Client: What is the target, and where is the site?

Consultant: It is a nucleotidyltransferase from Spirochaetales, possibly just one domain. The site spans helices, strands and loops, and mixes charged and hydrophobic side chains. Every structure and binding effect here is computed rather than measured.

Client: The target sequence is: MAREYVNQRILSAAATKIRARYDSAQIILFGSTARGTDIPGSDIDLCVVIENPSERLLDISRVLRKDLHPILSGPLDLLVYDKNTFEDRSAFPLTMEAEIAEQGVRL

My starting nanobody, numbered sequentially rather than by an antibody scheme, is: QVQLVESGGGLVQPGGRLRLSCAASGFTVSHYAMQWYRQSPGTERELVAAIVRRTGRTDYGDSVKGRFTISRDNAKTTVYLEMNSLKPEDTATYYCSAVADLQKYWGRGTQVTVSS

Computed backbone of the complex, before any changes:
């Protein structure tokens, strides 16, 4: 209970920081934390989806990792997509995008 | 609110044909992907067919290739599954699903029973 409460505050802070740069970004928590099966030391798995990004996705990822580093106390698995690619890939089972769409938690 | 409603299921003899429809409503985004899944009691859901709206690309489960065709009415938000040469092993509940706005939605399912 206390760990889940602390994770929610950290996740809310992370979402606020991401939206300070990309105000329309959709942010999806996935992986063990989204399923409620995380343990101490688990990655925080975030998927950030941006409609029509004006920058290269690798550059967006680099900037967001830098912004999030002081907020997150554990390892971060950050995925950045343009919206069209995410939705096209999620049409097929056995893709990470399909799992995120099915089981992810929106922040 | 997104809703998916399947129709067209029923009882058919082996070798017969059925056409399933999935009516989608409540979508506010410009594109999305649609799939058909099926599930028999005691089994996991399996992909039957998928169609990607943006590219028109389709894919099929191995057991239905050549017998089933997925299609979309671009003027309406309806997806079809044309099922030919039906076999008893095709007996299942068939579910429509969609990915829209980064979320997966499921219909309630329609029963297909293939028996002599």
């Amino acid at each position: 209970m206390a760990r889940e409460y602390v994770n929610q505050r950290i996740l809310s802070a992370a979402a606020t920081k991401i939206r300070a740069r990309y105000d329309s970004a959709q942010i999806i928590l996935f992986g063990s934390t989204a399923r409620g099966t995380d343990i101490p030391g688990s990655d925080i798995d975030l998927c950030v989806v941006i409609e029509n990004p004006s920058e290269r996705l690798l550059d967006i990822s680099r900037v967001l990792r830098k912004d999030l580093h002081p907020i997150l106390s554990g390892p971060l698995d950050l995925l950045v997509y343009d919206k069209n690619t995410f939705e096209d890939r999620s049409a097929f089972p056995l893709t990470m995008e399909a799992e995120i769409a099915e089981q992810g938690v929106r922040l | 609110q997104v809703q998916l409603v399947e129709s067209g299921g029923g009882l058919v003899q082996p070798g017969g044909r059925l056409r399933l429809s999935c009516a989608a409503s409540g979508f506010t985004v410009s594109h999305y992907a649609m799939q058909w899944y099926r599930q028999s009691p005691g089994t996991e859901r399996e992909l039957v067919a998928a169609i990607v709206r943006r590219t028109g690309r389709t894919d099929y489960g191995d057991s239905v290739k050549g017998r089933f065709t997925i299609s979309r009415d671009n003027a309406k938000t309806t997806v079809y599954l044309e099922m030919n040469s039906l076999k008893p092993e095709d007996t299942a509940t068939y579910y429509c699903s969609a990915v829209a706005d980064l979320q997966k939605y499921w219909g309630r399912g329609t029963q297909v029973t293939v028996s002599s």

In the first round, does D101->W with K104->H compromise recognition of the target?

Consultant: Yes, predicted recognition is compromised. Neither the start nor this CDR3 variant docks convincingly, so contacts cannot explain why. The start remains the parent, meaning the best design so far.

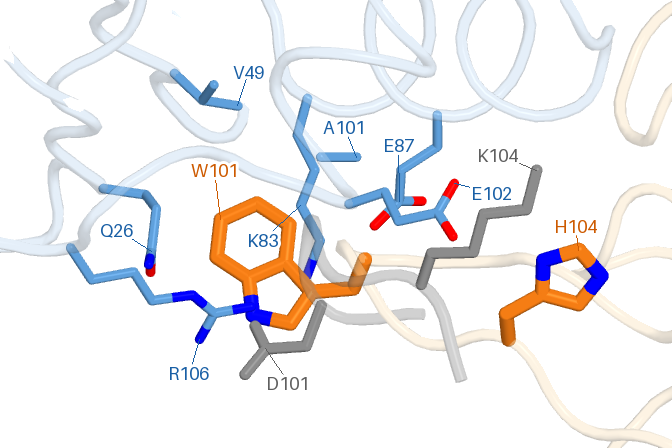
D101->W and K104->H near target K83, E87 and E102, with old side chains gray, new ones orange and target residues blue. Dashes in these pictures mark polar contacts in a single prediction; the text goes by what most predictions agree on, which may be fewer bonds.

Client: Indicate whether H31->R with R54->Y raises, lowers or preserves binding.

Consultant: It lowers predicted binding. Adding a positive charge to CDR1 and removing one from CDR2 still yields no reliable pose to interpret.

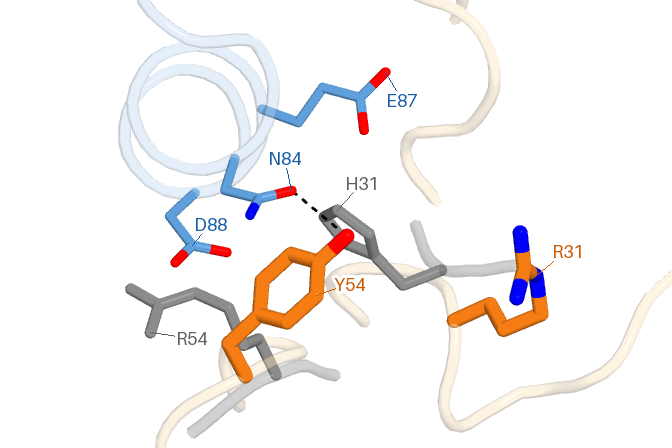
H31->R and R54->Y, with target N84, E87 and D88.

Client: Real talk, is Y32->P with L102->T bad news for binding?

Consultant: No, good news: predicted binding rises, and a credible pose appears. In CDR3, T102 nestles against target Q26, I28, V49 and F86, and hydrogen-bonds to R106 and, through backbone, E87. Threonine's methyl and hydroxyl plausibly suit this partly greasy, partly polar patch. P32 makes no stable contact but may shape CDR1, so credit stays shared. This becomes the parent.

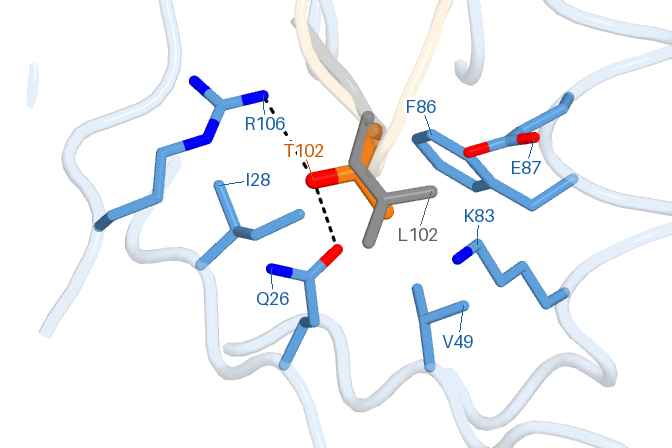
L102->T among target Q26, I28, V49, F86 and R106.

Client: Judge the A33->G, K104->D variant: does binding drop?

Consultant: Yes, it drops sharply in the prediction, and the pose is lost. In the parent, A33 grazes target E87 and A91, while K104 pairs backbones with target A101 and rests against E102. Aspartate might repel that glutamate, and glycine might loosen CDR1.

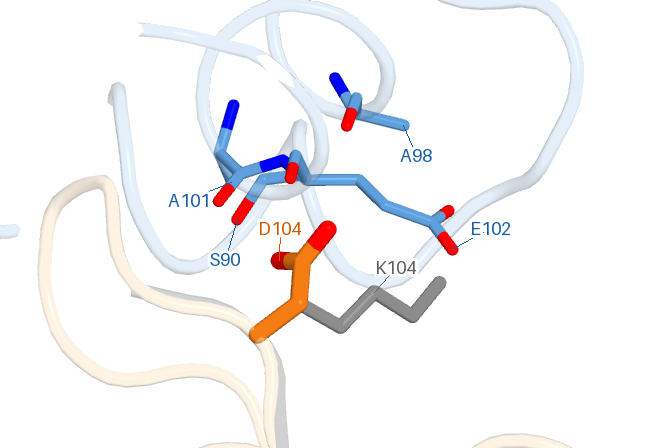
K104->D overlaid on the parent's pose, near target A101 and E102.

Client: Hypothetically, would H31->Y with T58->I make this binder worse or better?

Consultant: Better, as modelled. Neither position holds a contact before or after, so the effect looks indirect. Binder R54 gains a salt bridge to target D88 and binder Q103 meets R106, while binder R53 lets go of N84, E87 and D88. Both replacements carry forward.

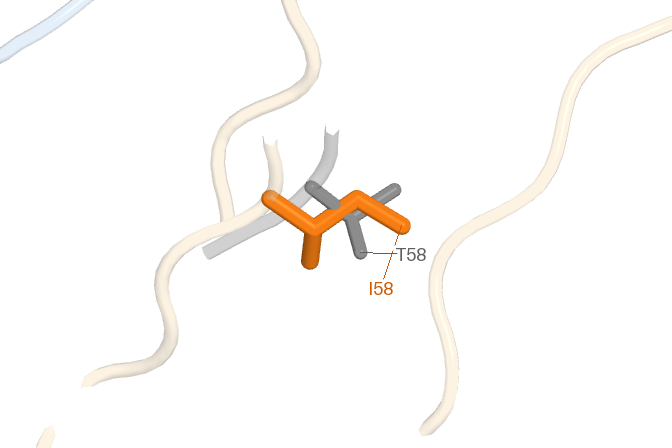
T58->I, with no target residue close enough to draw.

Client: Does R57->F with K104->H leave binding unchanged?

Consultant: No, predicted binding goes far down, leaving no dependable pose. The parent's R57 lies against target F92, and K104 against E102. Histidine could keep the backbone bond to target A101, but it is shorter and mostly uncharged. Either replacement could be responsible.

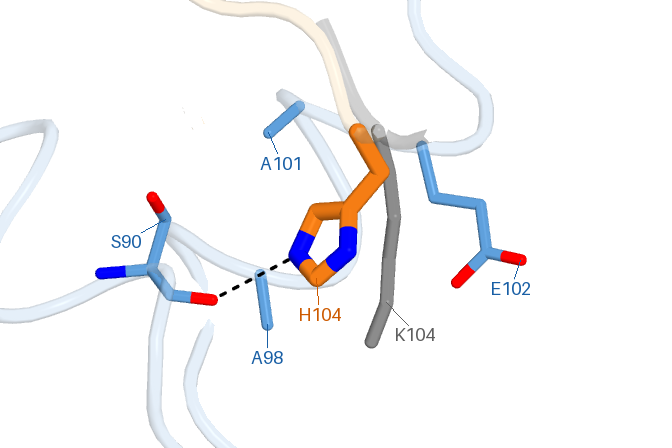
K104->H beside target A101 and E102.

Client: Does D59->N with Q103->V compromise recognition?

Consultant: Yes, modelled recognition suffers, although binder R53 regains its hydrogen bond to target N84. N59 touches target F92 just as aspartate does. Q103 leans on target R106, whereas V103 only brushes it and A101, perhaps for lack of reach.

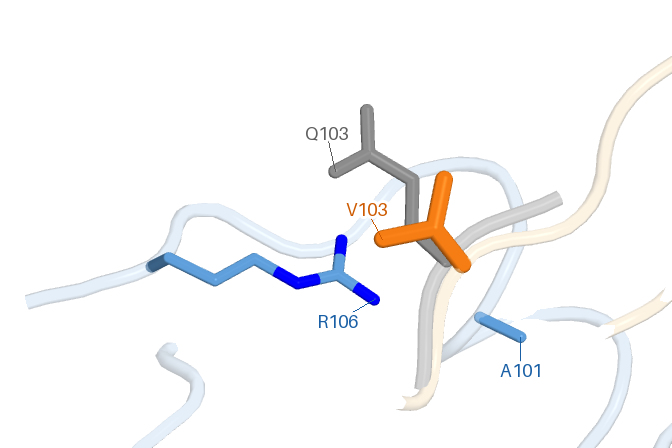
Q103->V near target A101 and R106.

Client: Does D59->I with D101->S raise, lower or preserve binding?

Consultant: It lowers predicted binding greatly, and docking becomes uncertain. The parent's D59 contacts target F92. Its D101, though close to the like-charged target E87, forms a salt bridge with K83 and backbone hydrogen bonds to Q26 and E87. Serine cannot supply that charge, which is one possible cause.

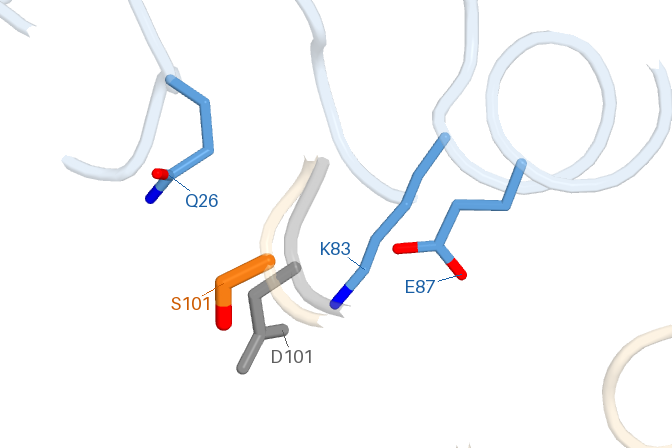
D101->S with target Q26, K83 and E87.

Client: Is V99->S with K104->V bad news for binding?

Consultant: Yes, predicted binding suffers badly, with no settled pose. Serine gives up the hydrophobic bulk that V99 sets against target S90, and valine lacks the length and charge K104 offers target E102. Both ends of CDR3 change, so the blame is unresolved.

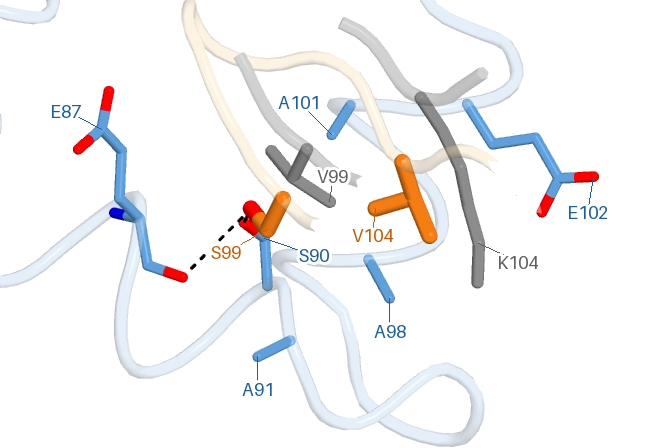
V99->S and K104->V near target S90, A101 and E102.

Client: Judge R54->Q with A100->K: does binding drop?

Consultant: Yes, it is predicted to drop. Q54 still touches target N84, but trades the salt bridge with D88 for a backbone hydrogen bond. K100, like alanine, only skims target E87. Binder R53 reconnects with N84 and E87, while A50 leaves target F92. The charge pair with D88 may be hard to replace.

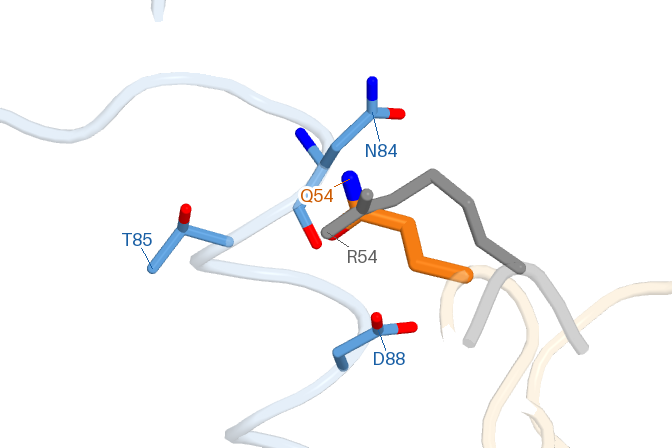
R54->Q beside target N84 and D88.

Client: Would A33->Y with Q35->M make binding worse or better?

Consultant: Worse, by prediction. Both original CDR1 residues touch target A91. M35 still does, but Y33 lies against E87 instead. Framework Y37 and L47 gain contacts along target A91 to P93, while binder A50 and V52 lose F92, and V52 also loses D88. The bulky tyrosine may tilt the binder.

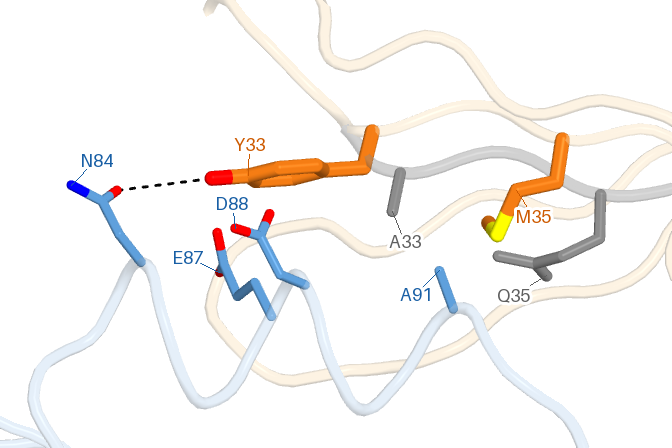
A33->Y and Q35->M near target E87, D88 and A91.

Client: Does V52->A with R53->L leave binding unchanged?

Consultant: No, predicted binding goes up substantially. A52 keeps valine's contacts with target D88 and F92, and neither R53 nor L53 holds a contact. Binder R54 now also packs against D88, and V99 reaches target A101. The smaller alanine may allow closer seating, though leucine could contribute. This is the new parent.

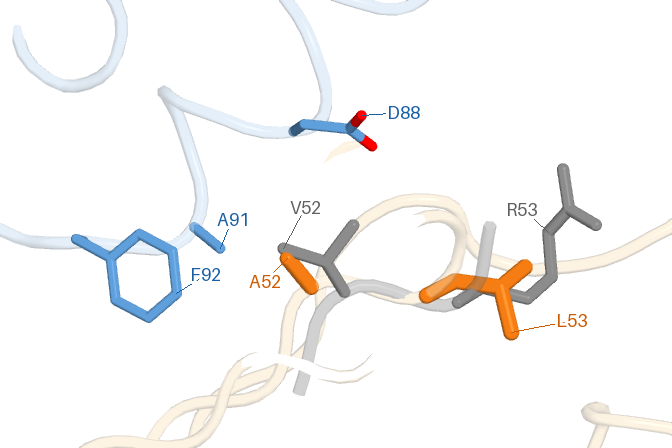
V52->A and R53->L near target D88, A91 and F92.

Client: Does A50->V with D59->S compromise recognition?

Consultant: Yes, severely, in the prediction. Both positions still touch target F92, and V50 adds A91. Yet binder R54 loses D88, salt bridge included, and V99 loses target A101. Extra bulk at 50 may wedge the surfaces apart, though losing the aspartate could also matter.

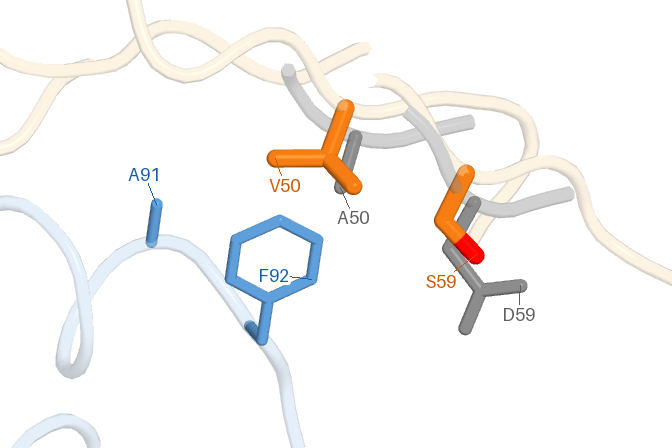
A50->V and D59->S beside target A91 and F92.

Client: Indicate what R57->Y with Q103->E does to binding.

Consultant: It lowers predicted binding. Y57 makes only glancing contact with target F92, where arginine rests firmly. E103 stays against target R106 but forms no salt bridge, despite the opposite charges. Binder D101 gains a backbone hydrogen bond to target Q26, apparently without making up the difference.

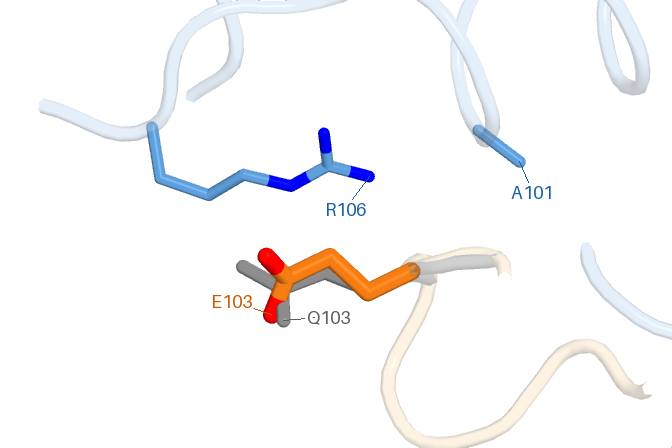
Q103->E near target A101 and R106.

Client: Real talk, is V99->A with D101->A bad news?

Consultant: Yes, predicted binding suffers heavily, and the pose dissolves. The parent's V99 covers target S90 and A101, while D101 pairs with target K83 and makes backbone hydrogen bonds to E87 and R106. The alanines remove bulk and charge together, and either loss might matter.

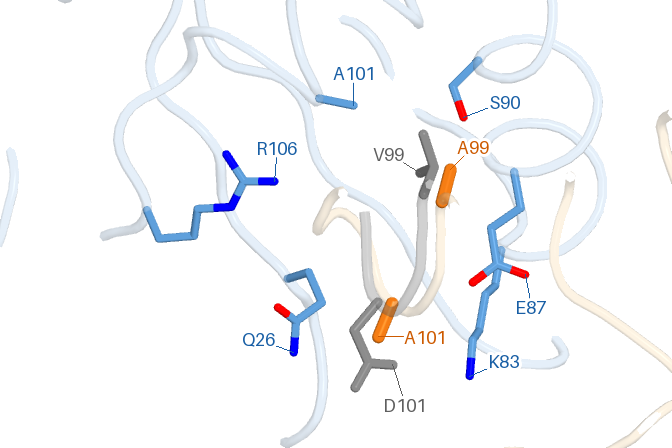
V99->A and D101->A with target K83, E87, S90 and A101.

Client: Judge P32->I with R57->V: does binding drop?

Consultant: Yes, the prediction falls. In this parent P32 sits against target E87, which I32 scarcely reaches. V57 keeps arginine's contact with target F92. Proline's rigidity may help position CDR1, but the pair prevents a firm conclusion.

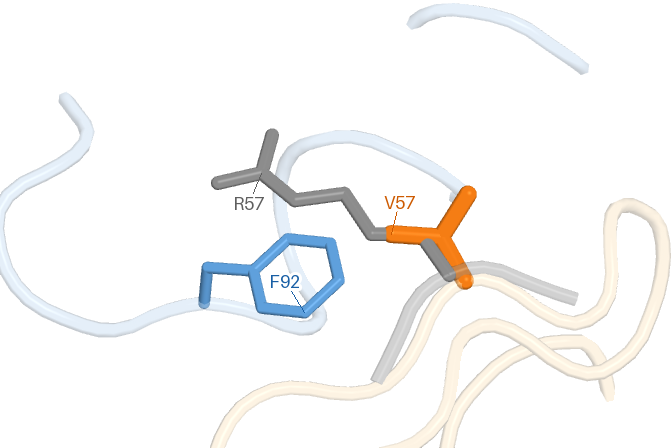
R57->V beside target F92.

Client: Which design is best overall?

Consultant: The one combining H31->Y, Y32->P, V52->A, R53->L, T58->I and L102->T. Its predicted binding is far better than the start's, with moderate confidence in the interface.

Its sequence is: QVQLVESGGGLVQPGGRLRLSCAASGFTVSYPAMQWYRQSPGTERELVAAIALRTGRIDYGDSVKGRFTISRDNAKTTVYLEMNSLKPEDTATYYCSAVADTQKYWGRGTQVTVSS

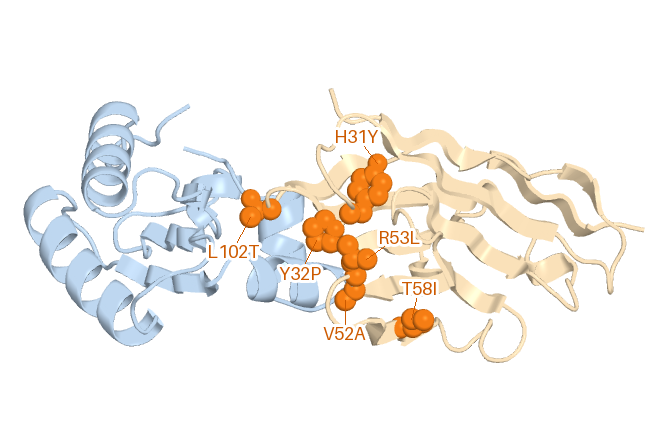
The final complex, target pale blue and binder pale orange, with side chains that differ from the start as orange spheres.

Client: What does this target want from a binder?

Consultant: Since replacements come in pairs, single-residue preferences are inferences. In CDR3, the predictions favor a small, partly polar T102 against target Q26, I28, V49 and F86, an acidic D101 facing K83, and hydrophobic V99 over S90 and A101. They also favor Q103 along target R106 and a long, positive K104 beside E102, which framework W106 also hydrogen-bonds.

In CDR2, they favor a positive R54 opposite target D88, and small A50 and A52 around F92, flanked by R57 and D59. In CDR1, they favor rigid P32 against target E87, with compact A33 and hydrogen-bonding Q35 at A91.

The predictions discourage bulk at binder positions 33 and 50, aromatics at 57, shrinking V99, and removing the charges at 54, 59, 101 or 104.